The target is a GOLD domain-containing protein from Hymenobacter.

Target sequence: MNILLFAAFALGLTSCLSTSPDTCQSTALTPVLSATGPKTIAVNQPATFTLSYEIQNGCGTFAGLQEQANTDTRLVGVNIKYDGCNCPQTVTPAQTTYTFQPTTAGTYYVRFVGSTGYLIDTLVAK

Starting nanobody sequence: DVQLVESGGGLVQAGGSLRLSCAASGFTPSFFVEYWGRQAPGKGREWVSDINLDNGEIYYASSVKGRFTISRDNAKNTLYLQMNNLKPEDTALYYCVKLRYRGGFLRMVWGQGTQVTVSS

The predicted pose of the binder on its target:
Amino acid sequence: MNILLFAAFALGLTSCLSTSPDTCQSTALTPVLSATGPKTIAVNQPATFTLSYEIQNGCGTFAGLQEQANTDTRLVGVNIKYDGCNCPQTVTPAQTTYTFQPTTAGTYYVRFVGSTGYLIDTLVAK
Amino acid sequence: DVQLVESGGGLVQAGGSLRLSCAASGFTPSFFVEYWGRQAPGKGREWVSDINLDNGEIYYASSVKGRFTISRDNAKNTLYLQMNNLKPEDTALYYCVKLRYRGGFLRMVWGQGTQVTVSS
């Protein structure tokens, strides 16, 4: 009389902790919290915007701006590189500048990626 | 991980229409901005249109306004771009990007893109 009792013990409790360097490095946008700059500018002159943002932990460093453009719009985001697996949980305020030089007269929309959408600064070049 | 897959590209004659789709696979987080960009051969990436999912605002690049329509099917969690009256200058790799905000981090998720070729 063969009684085969297969106890299927599902060990679904293994935590998959990634400790590899590839999973402890990332680049992410941080929301622009404020963007201050000119409302008017002369054509062929640089317009400079001061961007305030936060770095979310002690492993983060500013990693440049991300920009996409069309004729009258600039879409701008702030990149932060996070490098490390054990990061101090300190949020650090920071600033950077974004510079943009209109070459033709017109109204430009500089759109900064924020936490709930875009912060839009309107710039009139004349 | 979420993966975005564009579809609906192809070869079309000038004046024609295409409808692009961007579907998410895997676990789908909440996004707050979804957009279409494009990259023509030998050119930089160009923003085309976006939709803010929190307030419903929609914007278009001036070169496509009146010809292109961004829309979303919330039940299918799919982003669309209806492209009408296509011109040879619309030839590009079209890609979708979706933005999420979680725990102080903005994440962009990129699709690989779908090729649109408009012949004269």
């Amino acid at each position: 009389m063969n009684i085969l009792l297969f106890a299927a013990f599902a060990l679904g409790l293994t935590s998959c902790l990634s400790t590899s360097p590839d999973t402890c490095q990332s680049t992410a946008l941080t929301p622009v919290l404020s963007a201050t700059g000119p409302k008017t500018i002369a054509v062929n002159q640089p317009a400079t915007f001061t961007l305030s943002y936060e770095i979310q932990n002690g492993c983060g460093t500013f990693a440049g701006l991300q920009e996409q453009a069309n004729t009258d719009t600039r879409l701008v985001g702030v990149n932060i590189k996070y490098d490390g697996c054990n990061c101090p949980q300190t949020v650090t305020p920071a600033q950077t500048t974004y510079t943009f030089q209109p070459t033709t007269a017109g109204t430009y929309y500089v759109r900064f990626v924020g936490s709930t959408g875009y912060l839009i600064d309107t710039l009139v070049a004349k | 991980d979420v993966q975005l897959v564009e579809s609906g590209g192809g070869l079309v004659q000038a004046g024609g229409s295409l409808r692009l789709s961007c579907a998410a696979s895997g676990f789908t987080p909440s996004f707050f901005v979804e957009y279409w960009g494009r990259q023509a051969p030998g050119k930089g990436r160009e923003w085309v249109s976006d939709i803010n999912l929190d307030n419903g605002e929609i914007y278009y690049a001036s070169s496509v306004k009146g010809r292109f329509t961004i829309s979303r099917d919330n039940a299918k969690n799919t982003l669309y771009l209806q492209m009408n009256n296509l011109k040879p200058e619309d030839t590009a790799l079209y890609y979708c990007v979706k933005l999420r905000y979680r725990g102080g981090f903005l994440r962009m998720v990129w699709g690989q893109g779908t090729q649109v070729t408009v012949s004269s």

All structures and binding outcomes here come from prediction, and none has been measured.

## Variant 1

Does D50F+Y59I+G104Q damage the interface? Yes, predicted binding suffers badly. In the starting binder's CDR2, Asp50 forms a salt bridge with target Arg111 and a hydrogen bond to target Tyr118, while Tyr59 lies against target Arg111 and Ile120. Gly104 in CDR3 only grazes the target.

The variant cannot be placed reliably. Losing the negative charge opposite the arginine is a plausible cause, though any of the substitutions could contribute. The starting design remains the parent sequence.

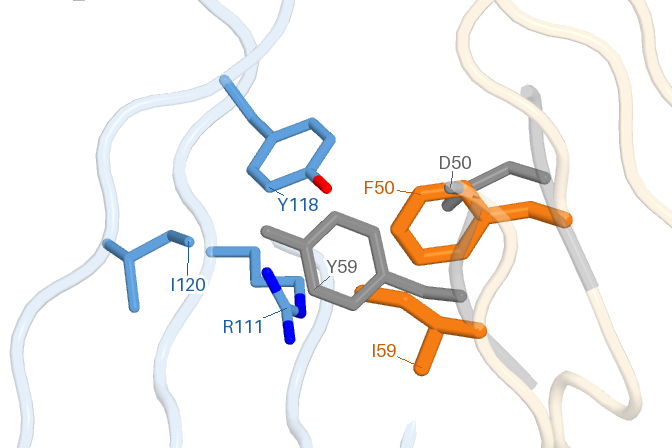
D50F and Y59I are shown with old side chains in gray, new ones in orange, and target Arg111, Tyr118 and Ile120 in blue. Dashes in these pictures mark polar contacts in a single prediction; the text counts only contacts that most of the models share.

## Variant 2

Is binding gained or reduced with Y35V+Y59W+F105N? Neither; it is predicted to stay about the same. In CDR1, the short Val35 gives up tyrosine's hydrogen bond to target Gln68 and its packing against Gln68 and Leu75. Binder Trp47 now meets those target residues instead of Thr73, which may compensate.

In CDR2, Trp59 keeps a ring against target Arg111 and trades Ile120 for Thr73. In CDR3, Phe105 rests on target Gln56 and Tyr82, whereas Asn105 meets target Ala28. The substitutions are not kept.

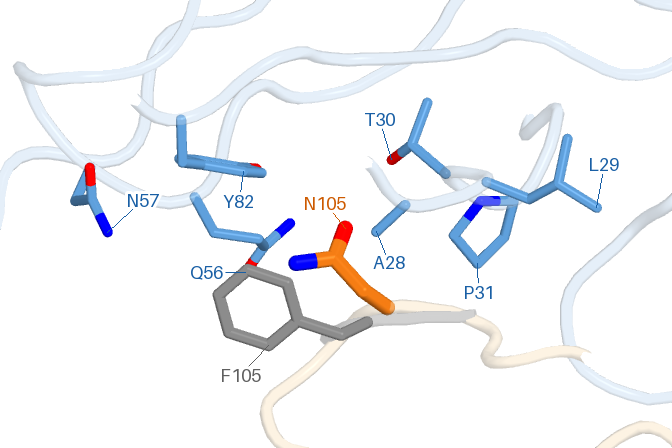
F105N is shown with target residues including Ala28, Gln56 and Tyr82.

## Variant 3

Does G104Y+F105T+L106N bring stronger binding than the parent sequence? No, modelled binding weakens sharply. All three positions lie in CDR3, where Leu106 makes a backbone-to-backbone hydrogen bond with target Leu29 and nestles among target Leu29, Thr30, Pro31 and Val113.

No dependable complex emerges. Since binder position 105 has already tolerated a change, suspicion falls on the polar Asn106 facing a largely nonpolar patch, or on the added bulk at 104.

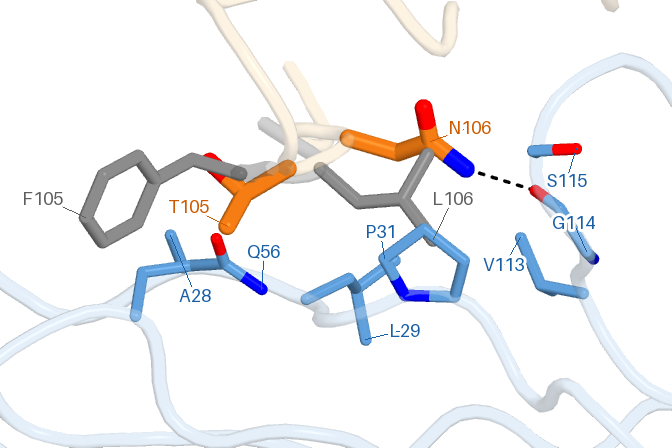
L106N and F105T are shown with target residues including Leu29, Pro31, Gln56 and Val113.

## Variant 4

Does F32H harm the interface? No, binding is expected to hold. Phe32 in CDR1 lies along the target loop of Ser115, Thr116 and Gly117, while the smaller, more polar histidine only brushes Ser115. The phenyl ring's packing therefore seems to contribute little. The parent sequence stays.

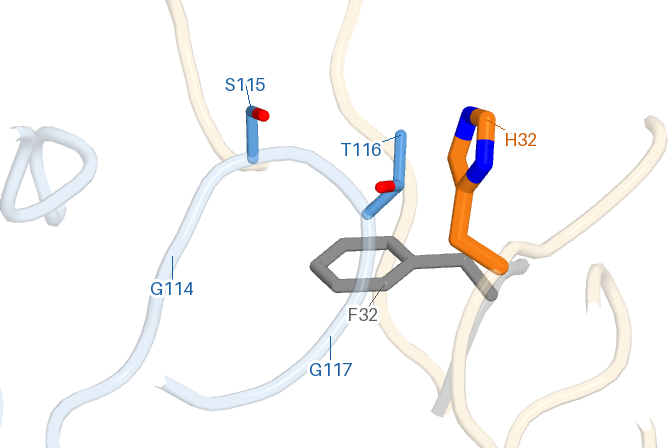
F32H is shown beside the target loop from Gly114 to Gly117.

## Variant 5

Is binding gained or reduced with Y35H+D50F? Greatly reduced, the prediction says. The substitutions replace two hydrogen-bonding side chains: CDR1 Tyr35, which reaches target Gln68, and CDR2 Asp50, which engages target Arg111 and Tyr118.

The variant's placement is uncertain. Variant 2 manages without Tyr35, so the likelier cause is Phe50, which cannot form a salt bridge.

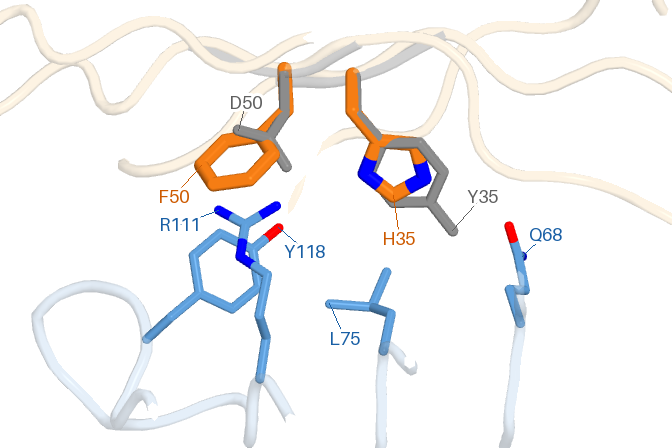
D50F and Y35H are laid onto the parent's pose, with target Gln68, Leu75, Arg111 and Tyr118.

## Variant 6

Does D54I+F105G strengthen binding? No, computed binding roughly matches that of the parent sequence, which is retained. CDR2 position 54 only skims target Thr116 as either aspartate or isoleucine. In CDR3, Gly105 has no ring to set against target Gln56 and Tyr82.

The rest of that loop loosens too, with binder Tyr101 leaving target Ser115 and binder Leu106 leaving target Pro31 and Val113. The contacts do not explain why this costs so little.

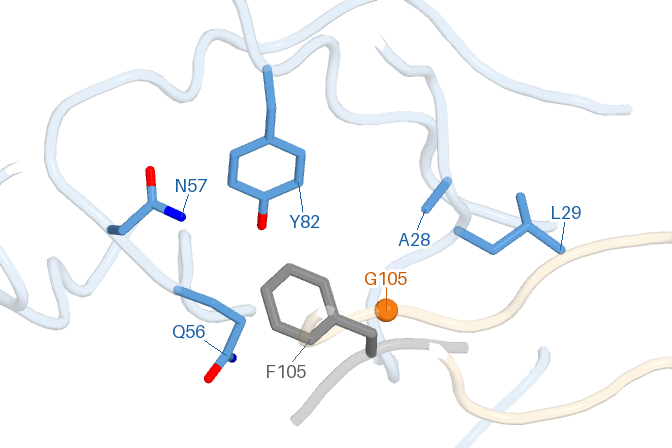
F105G is shown with target Ala28, Leu29, Gln56, Asn57 and Tyr82.

## Variant 7

Would D50N+G103Y damage the interface? Yes, predicted binding suffers severely. Asparagine is close to aspartate in size but lacks the charge that pairs CDR2 Asp50 with target Arg111. Gly103 in CDR3 has only a glancing contact with target Gln56.

The variant finds no convincing position on the target. This suggests that the charge itself matters, although a bulky tyrosine replacing a flexible glycine could also disturb CDR3.

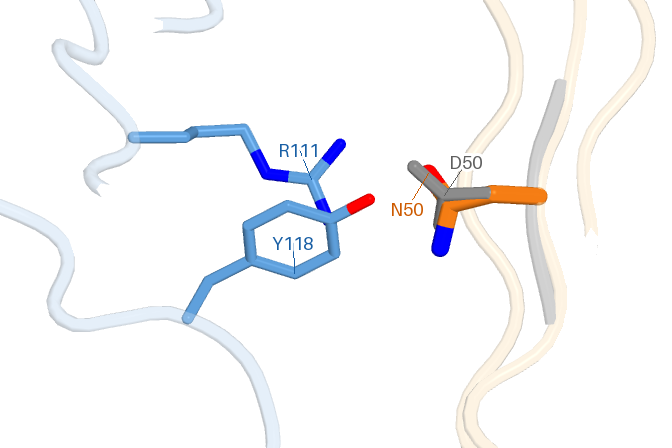
D50N is laid onto the parent's pose, with target Arg111 and Tyr118.

## Variant 8

Does binding rise or fall with D50M+L99I? It is predicted to fall steeply. Leu99 in CDR3 sits at the fringe of target Val113, and isoleucine is a conservative replacement. Methionine at CDR2 position 50 can replace neither the salt bridge to target Arg111 nor a strong hydrogen bond to target Tyr118. That is the more probable cause, though there is no trustworthy structure to inspect.

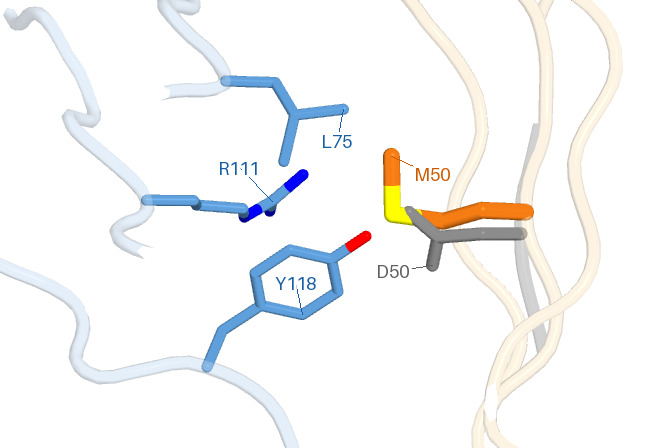
D50M is shown with target Leu75, Arg111 and Tyr118.

## Variant 9

Does L106F give stronger binding than the parent sequence? No, modelled binding is far weaker. This CDR3 substitution alone is enough to leave the binder without a reliable docking position.

Phenylalanine is hydrophobic too, and could in principle keep the backbone hydrogen bond to target Leu29. The patch formed by target Leu29, Thr30, Pro31 and Val113 therefore appears to select for shape, accepting a branched leucine but not a larger, flat ring.

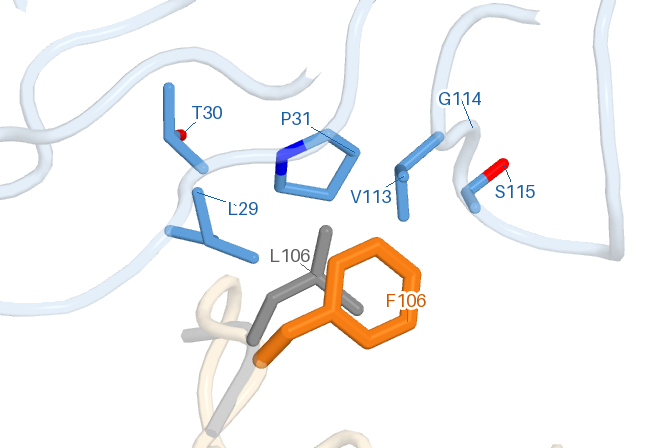
L106F is shown with target residues including Leu29, Thr30, Pro31 and Val113.

## Variant 10

Does D50W+L106Q hurt the interface? Yes, binding is expected to suffer heavily. A large, neutral tryptophan replaces the CDR2 partner of target Arg111, and a polar glutamine replaces the CDR3 leucine beside target Leu29 and Pro31. The new contacts cannot be assigned with confidence, and either mismatch could account for the loss.

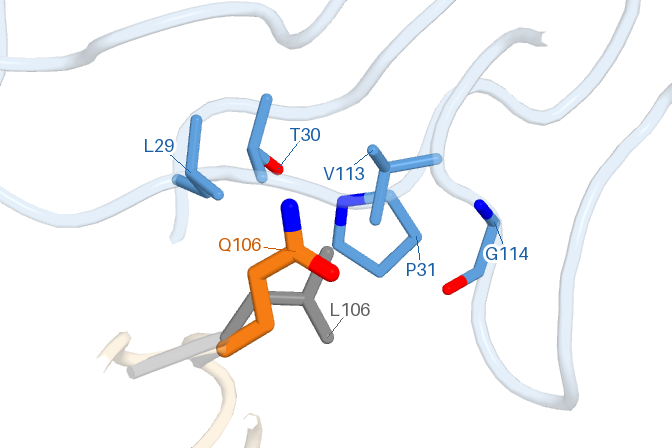
L106Q is laid onto the parent's pose, with target Leu29, Thr30, Pro31, Val113 and Gly114.

## Variant 11

Is binding gained or reduced with F32H+D54N? Neither; the prediction is essentially unchanged. His32 in CDR1 again gives up most contact with the target loop around Ser115. In CDR2, Asn54 turns a marginal contact into a hydrogen bond to the backbone of target Thr116.

Because F32H alone is also neutral, the new bond seems to add little, perhaps because it merely replaces a bond to water. Neither substitution is kept.

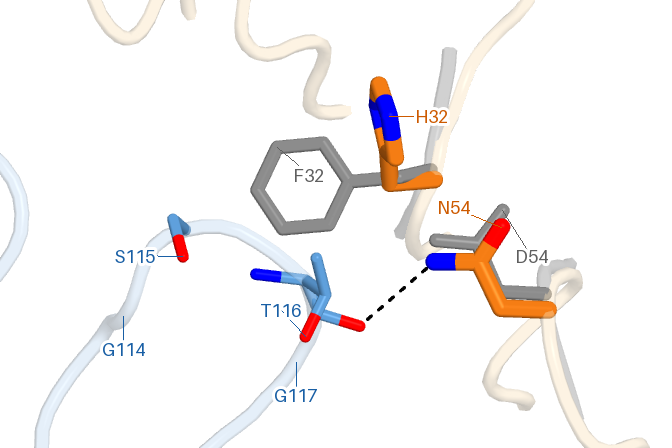
F32H and D54N are shown with target Gly114, Ser115, Thr116 and Gly117.

## Variant 12

Does N52Q bring about stronger binding? No, predicted binding weakens. Asn52 in CDR2 hydrogen-bonds to the backbone of target Thr116, whereas Gln52 loses that bond and leans on target Tyr118. Both carry an amide, so the extra methylene probably moves it out of position.

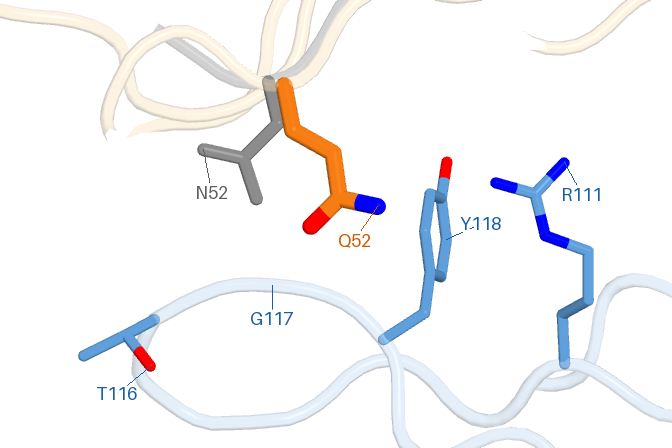
N52Q is shown with target Arg111, Thr116, Gly117 and Tyr118.

## Variant 13

Is the interface damaged by V33T+D50Y+N52Y? Yes, computed binding drops a long way. In the parent sequence, CDR1 Val33 and CDR2 Asp50 both touch target Tyr118, while the binder's Asp50 and Asn52 hold target Arg111 and Thr116, respectively.

No credible binding arrangement remains. Two bulky rings replacing short polar side chains may crowd this site and break its bonds, but their effects cannot be separated from that of V33T.

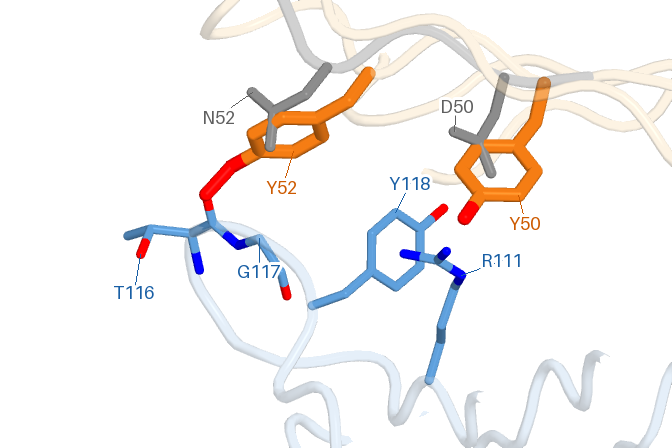
N52Y and D50Y are shown with target Arg111, Thr116, Gly117 and Tyr118.

## Variant 14

Is binding gained or reduced with Y101R? Gained, according to the prediction. Tyr101 in CDR3 rests against target Pro31 and Ser115, while Arg101 hydrogen-bonds to the backbone of Ser115. A long, flexible hydrogen-bond donor plausibly suits this loop better than a ring does.

Elsewhere, binder Arg45 meets target Gln68, binder Tyr95 hydrogen-bonds to the same glutamine, and binder Arg107 meets target Ala28, although binder Leu106 loses target Val113. These shifts may share in the gain. This variant becomes the parent sequence.

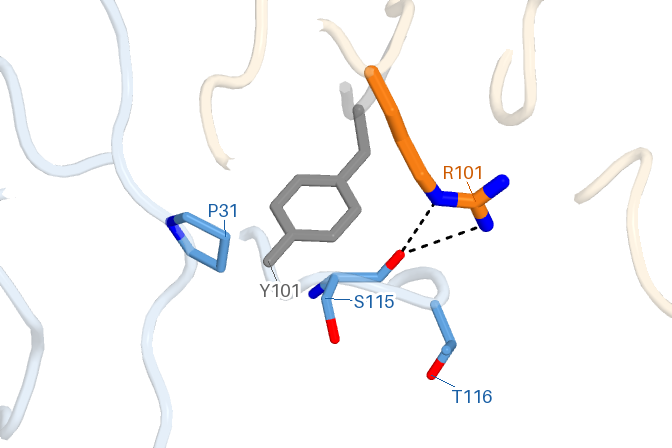
Y101R is shown with target Pro31, Ser115 and Thr116.

## Variant 15

Does V33L+D54I+R107H bind more strongly than the new parent sequence? Yes, stronger binding is predicted. Leu33 in CDR1 keeps valine's contact with target Tyr118, and Ile54 in CDR2 settles against target Thr116, which aspartate hardly reaches. In CDR3, His107 loses arginine's hydrogen bond to the backbone of target Thr27 and most of its contact with target Ala28.

Binder Arg101 also gains packing against target Ser115, while binder Arg45 leaves target Gln68. Better nonpolar packing may outweigh the losses, but no single substitution can be credited. All three are carried forward.

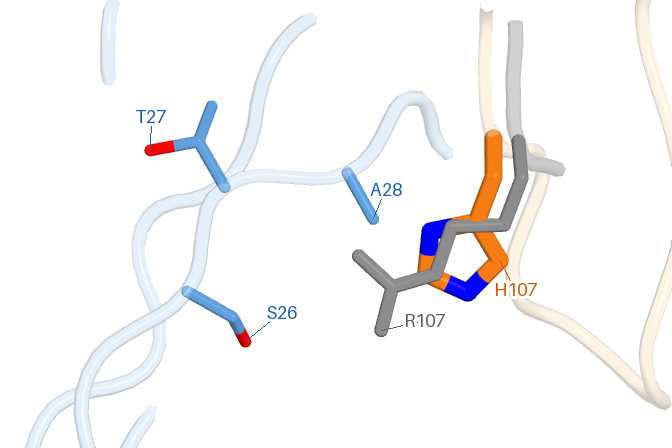
R107H is shown with target Ser26, Thr27 and Ala28.

## Variant 16

Does L106K+H107N damage the interface? Yes, modelled binding suffers greatly. Within CDR3, His107 has little contact to lose, but Leu106 still sits against target Leu29, Thr30 and Pro31.

The variant has no well-defined placement. A charged lysine probably fits that patch poorly, in keeping with every other replacement of Leu106. The parent sequence is unchanged.

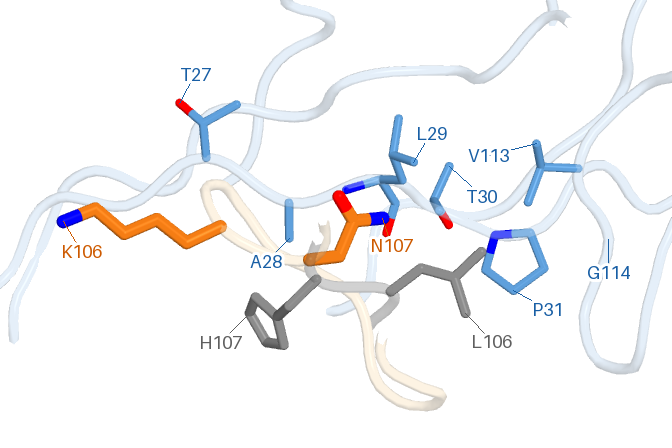
L106K and H107N are laid onto the parent's pose, with target residues including Thr27, Ala28, Leu29 and Pro31.

## Variant 17

Does binding rise or fall with F32Y+L99I? It is expected to rise. In the parent sequence, CDR1 Phe32 rests on target Thr116. Tyr32 keeps that contact, adds target Ser115 and hydrogen-bonds to the backbone of target Gly114. CDR3 position 99 remains peripheral, and binder Asp50 loses its hydrogen bond to target Tyr118.

The added hydroxyl is the most evident explanation, though L99I may contribute. Both substitutions join the parent sequence.

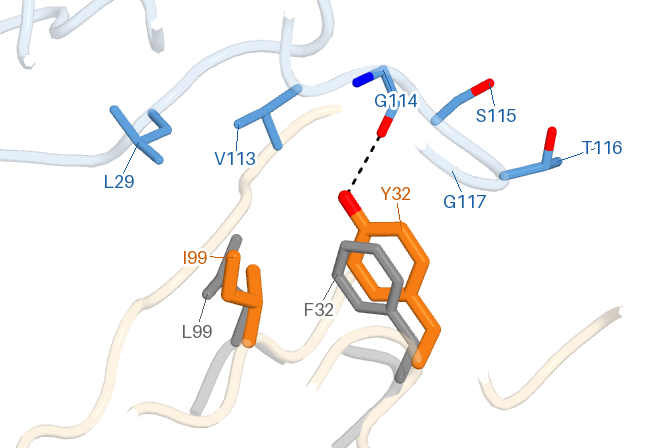
F32Y and L99I are shown with target Leu29 and the stretch from Val113 to Gly117.

## Variant 18

Does Y32T bring stronger binding than the parent sequence? No, predicted binding weakens. Thr32 in CDR1 makes no lasting contact, apparently being too short to reach target Gly114, Ser115 and Thr116. Binder Asp50 regains its hydrogen bond to target Tyr118, while binder Leu106 loses target Thr30. This single substitution supports a role for Tyr32, which is retained.

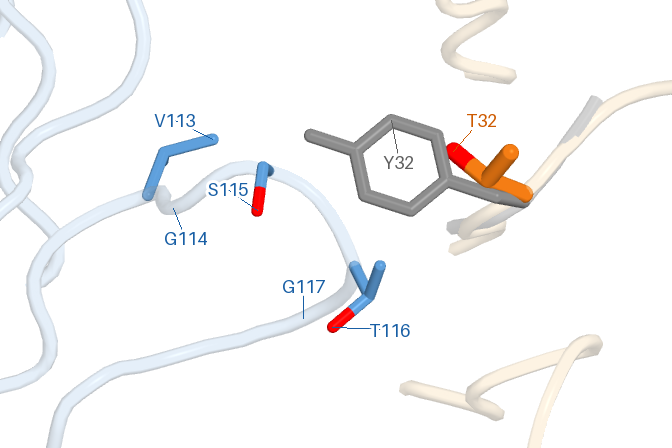
Y32T is shown with the target stretch from Val113 to Gly117.

## The best design

Variant 17 ranks highest, with predicted binding far better than the start and a confidently modelled interface. It carries F32Y+V33L+D54I+L99I+Y101R+R107H.

Final sequence: DVQLVESGGGLVQAGGSLRLSCAASGFTPSFYLEYWGRQAPGKGREWVSDINLINGEIYYASSVKGRFTISRDNAKNTLYLQMNNLKPEDTALYYCVKIRRRGGFLHMVWGQGTQVTVSS

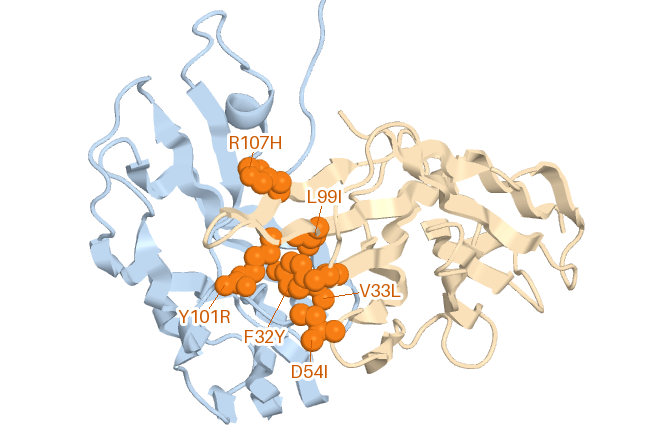
The whole final complex is shown with the target in pale blue, the binder in pale orange, and side chains that differ from the start as orange spheres.

## What this target wants

The predictions favor two anchors on the binder. One is leucine at 106, fitted against target Leu29, Thr30 and Pro31, where even phenylalanine is poorly tolerated. The other is aspartate at 50, paired with target Arg111. Every variant lacking it fares far worse, although each also carries other substitutions.

They also favor hydrogen bonds to the backbone of the target loop from Gly114 to Thr116, supplied by binder Tyr32 and Asn52, along with arginine at binder position 101 beside target Ser115. Binder Leu33 and Ile54 offer nonpolar packing against target Tyr118 and Thr116, though their benefit appears only as a group with His107. Binder positions 35, 59 and 105 touch the target but accept some changes in combination.

The predictions argue against removing the binder's charge at 50, placing an aromatic, polar or charged side chain at 106, lengthening Asn52, or shortening Tyr32 to threonine.